Side-chain replacements in a minibinder against a thioredoxin family protein

The target was a thioredoxin family protein from Mycoplasmatota: MSVMLINTTKENIKNGLDSGIKILNFHASWCPPCKMLKPVLEELVEKQNIDIYRIDVDEDRDFAKEKQITSIPVTFIYKDGKEVTKLLGYMSYENLLNEINKIK

The starting binder was: DMKLRTEGETKDGYKYEVYYSSKYERFFLYISKDGKEYNPSAFLFDDKDIDDDELKKIAEEYVEEIKDILN

Folding the sequences together gives this model.
Amino acid sequence: MSVMLINTTKENIKNGLDSGIKILNFHASWCPPCKMLKPVLEELVEKQNIDIYRIDVDEDRDFAKEKQITSIPVTFIYKDGKEVTKLLGYMSYENLLNEINKIK
Amino acid sequence: DMKLRTEGETKDGYKYEVYYSSKYERFFLYISKDGKEYNPSAFLFDDKDIDDDELKKIAEEYVEEIKDILN
């Protein structure tokens, strides 16, 4: 599968956000709304063929601080290396897809 | 385990509730309207002694931000 939901850190993303539409998601393993969002993100990968990078804020605190994360989950949509949208909290597949389609 | 710290309702009917969980040592935000839940979240700050008025302000800012993306 060339498109994946990738649990990673900032360092391991390298240039993964630099082209196309990509998603960057911040979460934690203890976070109930983050657990609700994971299957939504998996559906998005499967149906929309968008790479998604998931950052556990307890495993990469520096990146969470850099992005000024104060609540989780938080989902950023990138277009060609630029953050274009910041989405807070759990949201349904339909709502998340609608936000992505606004950027296309 | 969960203790309600602050709550309110927006003019257009979104009710919000902020709980502190002693188990997770974190605040959780729940938002509802007409029996549906919207954009629940967990706050990363862990100052359990935060002023309830400040906590309410943070919750209201969150609710306003998600309303921009709900439509």
């Amino acid at each position: 599968m060339s498109v994946m939901l990738i649990n990673t850190t900032k360092e391991n993303i390298k240039n993964g956000l630099d082209s196309g539409i990509k998603i960057l998601n911040f979460h934690a393993s203890w976070c109930p709304p983050c657990k609700m969002l994971k299957p939504v993100l998996e559906e998005l990968v499967e149906k929309q063929n968008i790479d998604i990078y998931r950052i556990d804020v307890d495993e990469d605190r520096d990146f969470a601080k850099e992005k000024q994360i104060t609540s989780i989950p938080v989902t950023f949509i990138y277009k060609d290396g630029k953050e274009v949208t910041k989405l807070l909290g759990y949201m349904s597949y339909e709502n998340l897809l609608n936000e992505i389609n606004k950027i296309k | 385990d969960m203790k309600l710290r602050t709550e309110g309702e927006t003019k257009d009917g979104y009710k919000y509730e902020v709980y502190y969980s002693s188990k997770y040592e974190r605040f959780f935000l729940y938002i509802s309207k007409d029996g549906k839940e919207y954009n629940p979240s967990a706050f990363l700050f862990d100052d359990k002694d935060i002023d309830d008025d400040e906590l309410k302000k943070i919750a209201e800012e969150y609710v306003e931000e998600i309303k921009d993306i709900l439509n």

All structures and binding changes here came from computational prediction, and none was measured.

Once S41M was introduced, the predicted interaction strengthened. Ser41, on the binder's fourth strand, had only grazed the target, whereas methionine rested against the target's Ser71, Leu88 and Gly89. The binder's Tyr62 also gained a hydrogen bond to the target's Thr70. The long, flexible side chain probably filled space that serine left empty, and this variant became the parent sequence.

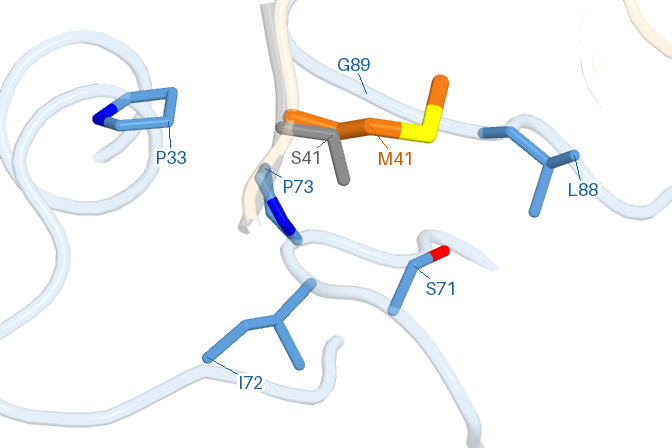
S41M near the target's Ser71, Leu88 and Gly89, with the old side chain in gray, the new one in orange and target residues in blue. Each close-up shows one of several predicted models, with close polar atoms joined by dashes; only those that persist from model to model count as bonds in the text.

The variant combining R26Q, A42V, F43E and L44Q was predicted to bind far worse. The binder's Arg26, Ala42 and Leu44 had all leaned on the target's Trp30, while Phe43 had made only glancing contact. No reliable bound arrangement emerged afterward, so the loss could not be traced to one replacement.

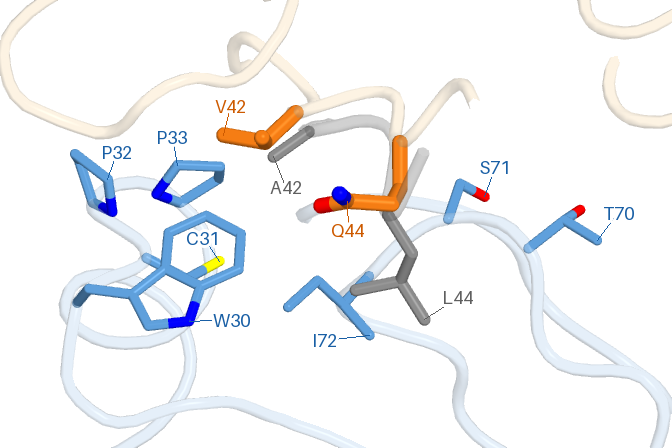
L44Q and A42V, overlaid on the parent's pose, with the target's Trp30, Thr70, Ser71 and Ile72.

Placed alone in the parent sequence, L44N shifted predicted binding sharply downward. The binder's Leu44 had nestled from its loop among the target's Trp30, Val57 and Ile69 through Ile72, with a backbone hydrogen bond to Thr70. With asparagine, the complex could not be placed with confidence. A polar amide was probably a poor substitute in such greasy surroundings.

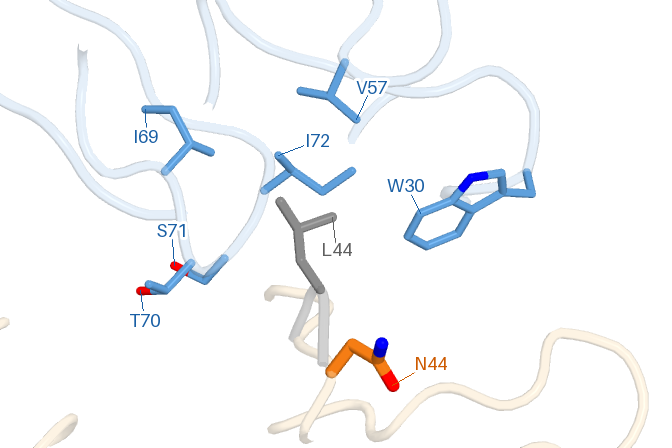
L44N with the target's Trp30, Val57 and Ile69 through Ile72.

After R26M, the binder was expected to hold the target far more loosely than the parent sequence did. Arg26, on the binder's third strand, had lain against the target's Trp30, and methionine gave no dependable docking. Methionine kept a long chain but lacked the positive charge, which may have mattered beside an aromatic ring.

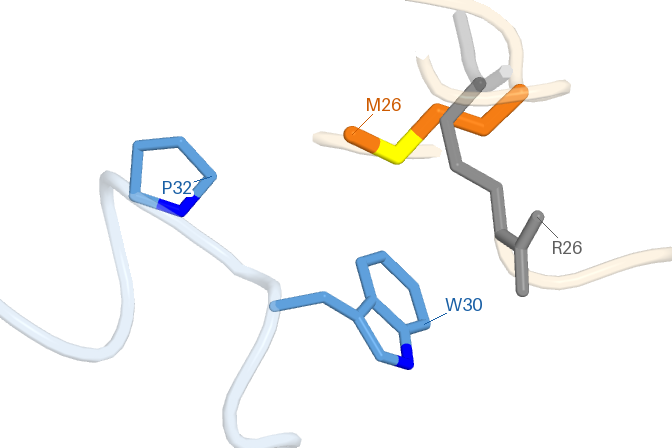
R26M beside the target's Trp30 and Pro32.

In the predictions, E65F looked neither better nor worse than the parent sequence. Glu65, on the binder's helix, had formed a salt bridge with the target's Lys86 and touched Leu88. Phenylalanine lay against both, perhaps making up in nonpolar contact what it lost in charge pairing. It was not kept.

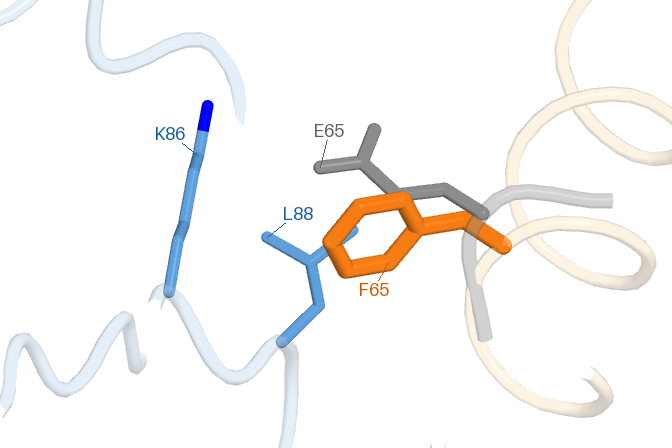
E65F with the target's Lys86 and Leu88.

With P40S in place, the modelled interaction grew stronger. On the binder's fourth strand, serine preserved proline's backbone hydrogen bond to the target's Tyr90 but traded packing against that residue for contact with Pro33. The binder's Asn39 also gained a hydrogen bond to the Tyr90 backbone. Removing the rigid proline ring may have let the strand settle more closely. The parent sequence now carried S41M and P40S.

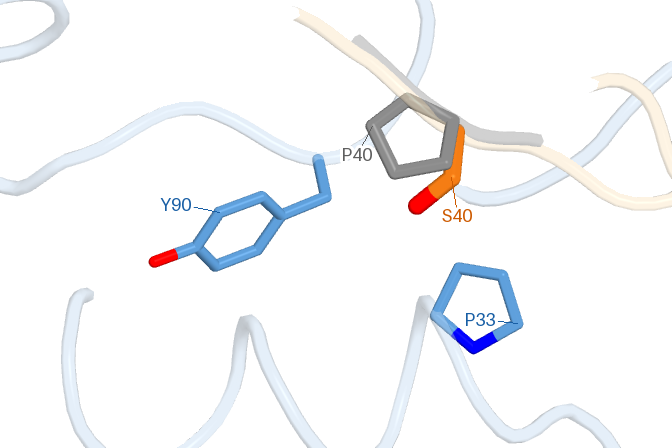
P40S with the target's Pro33 and Tyr90.

The A42Q variant came out as a far weaker predicted binder. Like alanine, glutamine touched the target's Trp30 and kept the backbone hydrogen bond to Ile72, and it also reached Cys31. However, the binder's Ser40 lost contact with the target's Pro33. A long polar side chain probably crowded a spot where the two backbones ran close together.

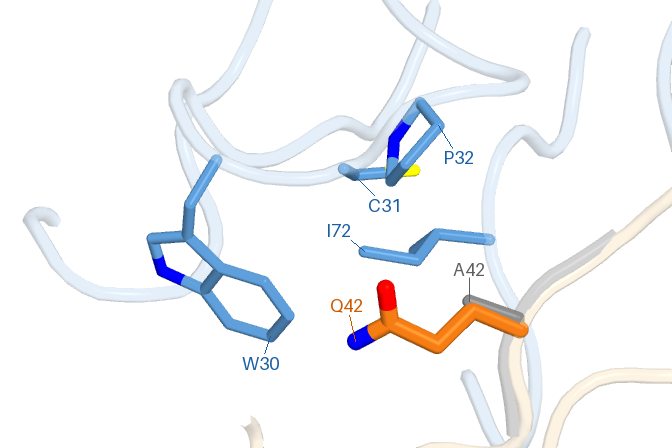
A42Q among the target's Trp30, Cys31, Pro32 and Ile72.

F43L left predicted binding about where it was. The binder's Phe43 had only brushed the target's Trp30, Thr70 and Ser71, and leucine still brushed the latter two. The aromatic ring apparently contributed little, and the parent sequence stayed as it was.

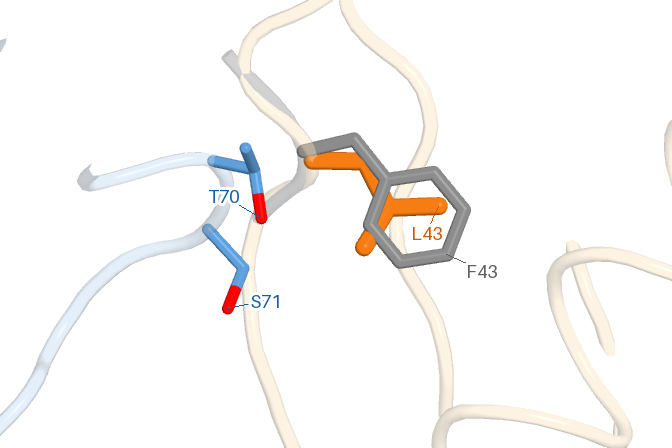
F43L beside the target's Thr70 and Ser71.

After M41I, the binder's computed grip was looser than that of the parent sequence. Isoleucine kept methionine's contact with the target's Ser71 but lost Leu88 and Gly89. Hydrophobicity alone seemed insufficient, since the shorter, branched side chain lacked methionine's reach.

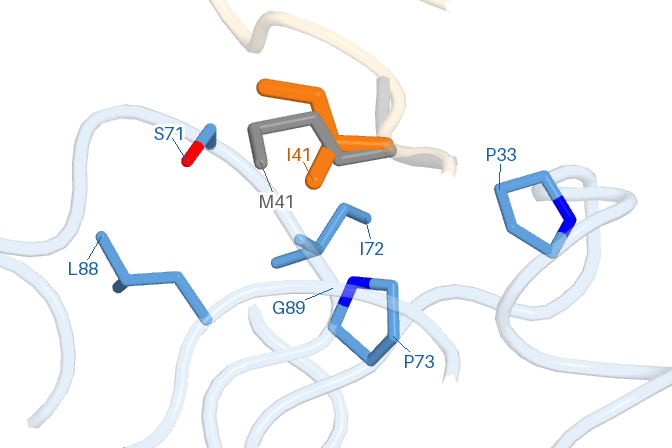
M41I near the target's Ser71, Leu88 and Gly89.

A variant with S40P, M41T, K48P and Y62R looked far worse in the predictions. It restored the binder's earlier proline, and Thr41 retained only the target's Leu88 from methionine's contacts. Arg62 kept tyrosine's hydrogen bond to the target's Thr70 and added one to Ser71, while binder position 48 stayed off the interface. Undoing both earlier gains was a plausible cause, though the other replacements could have contributed.

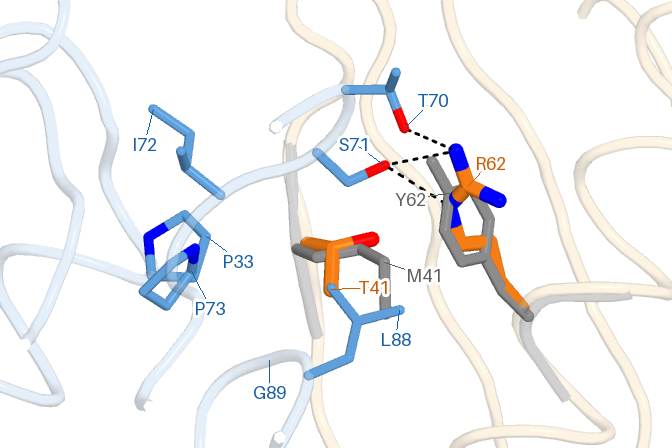
M41T and Y62R with target residues including Thr70, Ser71, Leu88 and Gly89.

Once F43V, I66L, I69V and L70Q were introduced together, the predicted interaction weakened. Val43 remained peripheral. On the binder's helix, Leu66 lost isoleucine's contact with the target's Leu88, while Val69 still touched Leu87. Binder position 70 moved from the target's Glu99 to Leu87 and Leu88, with glutamine hydrogen bonding to the Leu88 backbone. The new bond may not have repaid the disturbed packing, but no replacement was tested alone.

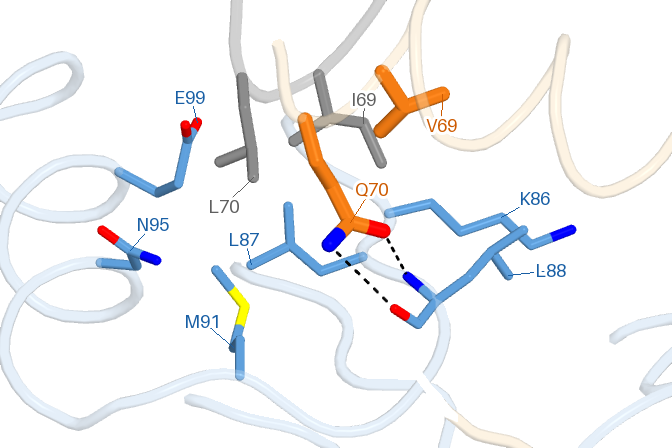
I69V and L70Q near the target's Leu87, Leu88 and Glu99.

The combination of R26K, Y38E, F43L and D46V was predicted to bind better. Lys26 kept arginine's contact with the target's Trp30, consistent with a preference for positive charge there. Glu38 skimmed the target's Tyr90, as tyrosine had, along with Met91 and Asn95. Leu43 stayed peripheral, and position 46 made no lasting contact before or after, although the binder's neighboring Phe45 now met the target's Thr70. F43L alone had been neutral, and the source of the gain remained unclear. All four replacements entered the parent sequence.

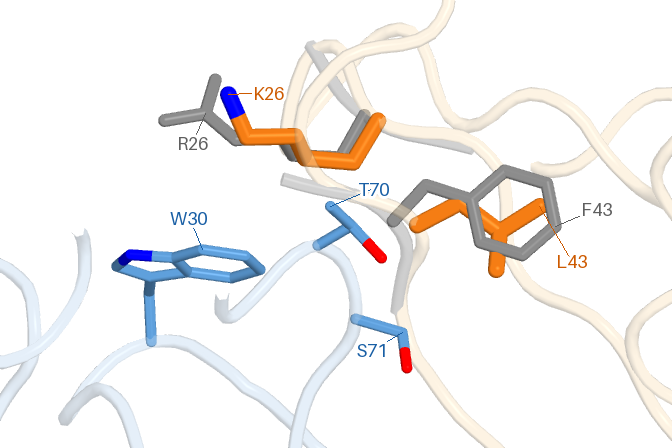
F43L and R26K with the target's Trp30, Thr70 and Ser71.

Added to this parent sequence, M2Y lowered predicted binding steeply. Met2, on the binder's first strand, had no stable contact with the target, and tyrosine only grazed the target's Pro32. Elsewhere, the binder's Met41 lost the target's Leu88, and its Leu44 lost the target's Ile69. The bulky ring may have nudged the whole binder out of position.

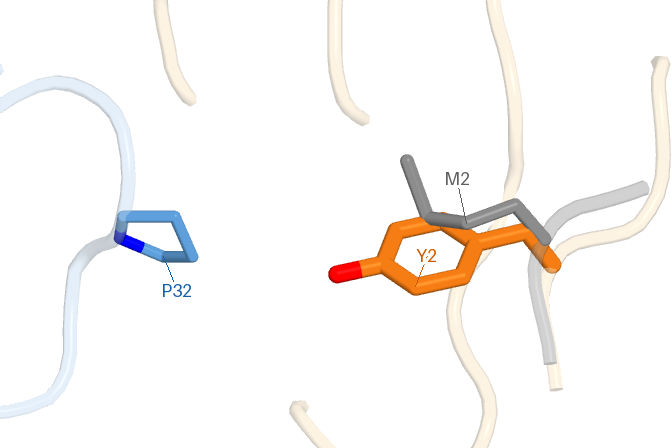
M2Y near the target's Pro32.

After K11E, the binder was expected to hold on about as tightly as the parent sequence. Neither lysine nor glutamate in this binder loop engaged the target, which probably explained why reversing the charge mattered so little. The replacement was not retained.

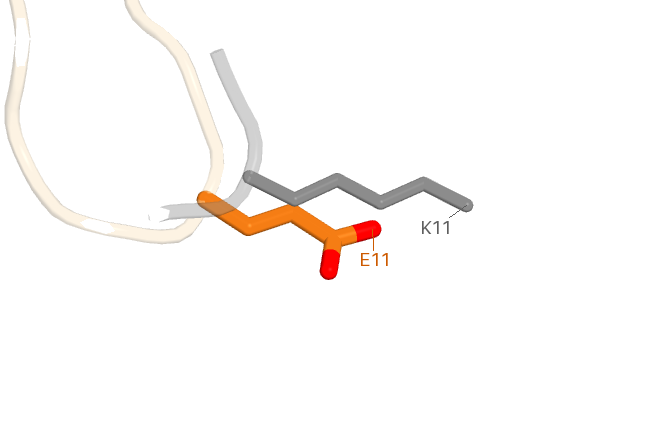
K11E, with no target residue close enough to be drawn.

The E7K variant looked about equal to the parent sequence in predicted binding. This position on the binder's first strand made no persistent target contact with either charge, and glutamate stayed.

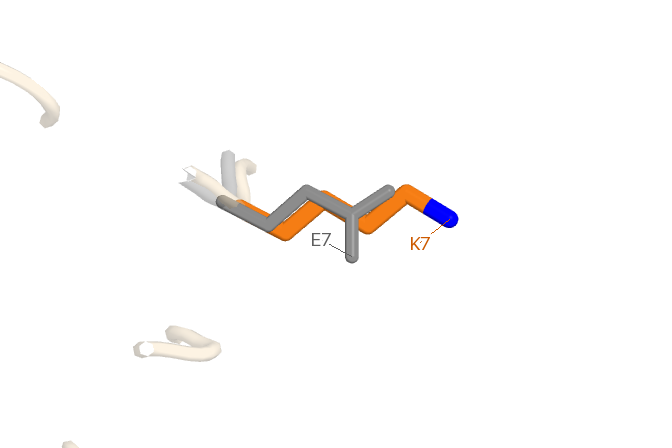
E7K, with no target residue within drawing range.

When S40N, A42S, F45I and E65L were introduced, the modelled interaction weakened greatly. Asn40 kept the backbone bond to the target's Tyr90 but lost serine's contact with Pro33. Ser42, Ile45 and Leu65 preserved their predecessors' contacts with the target's Trp30 and Ile72, Thr70, and Leu88, respectively. The lost Pro33 contact and added polarity beside Trp30 echoed A42Q, but the contacts did not fully explain so large a drop.

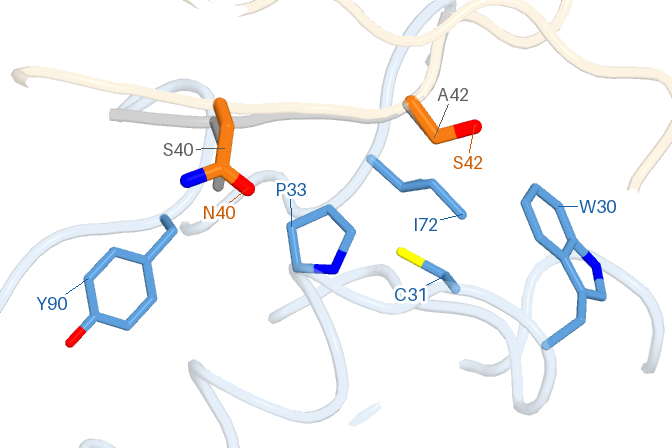
A42S and S40N with the target's Trp30, Pro33, Ile72 and Tyr90.

The best design overall carried R26K, Y38E, P40S, S41M, F43L and D46V. It was predicted to bind far better than the starting binder, with a confidently modelled interface.

Its sequence was: DMKLRTEGETKDGYKYEVYYSSKYEKFFLYISKDGKEENSMALLFVDKDIDDDELKKIAEEYVEEIKDILN

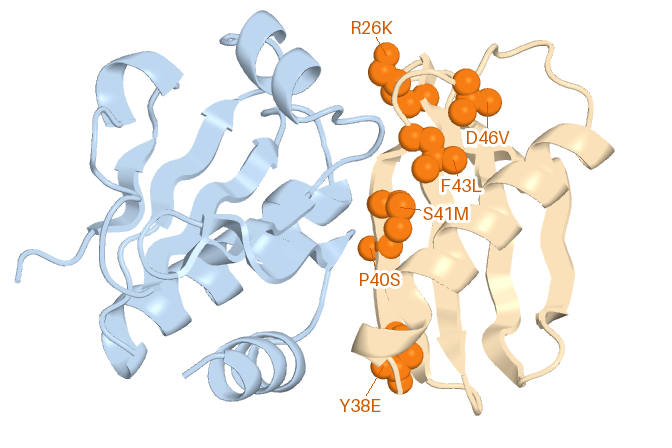
The whole final complex, with the target in pale blue, the binder in pale orange and side chains that differ from the start as orange spheres.

Taken together, the predictions favored a binder whose fourth strand and following loop made backbone hydrogen bonds from positions 40, 42 and 44 to the target's Tyr90, Ile72 and Thr70. Along that stretch, they preferred a small serine at 40, a long, flexible methionine at 41, a compact alanine at 42 and a hydrophobic leucine at 44. The target's Trp30 was further covered by the binder's aromatic Tyr24 and Phe28 and by position 26, where arginine or lysine seemed to suit it. The binder's helix added Tyr62, Ile66 and Ile69 against the target's Leu87 and Leu88.

The predictions tolerated the single replacements at binder positions 7, 11, 43 and 65. They argued against a polar residue at 44, a larger polar one at 42, a shorter branched one at 41, proline at 40, an uncharged methionine at 26 and a bulky ring at 2.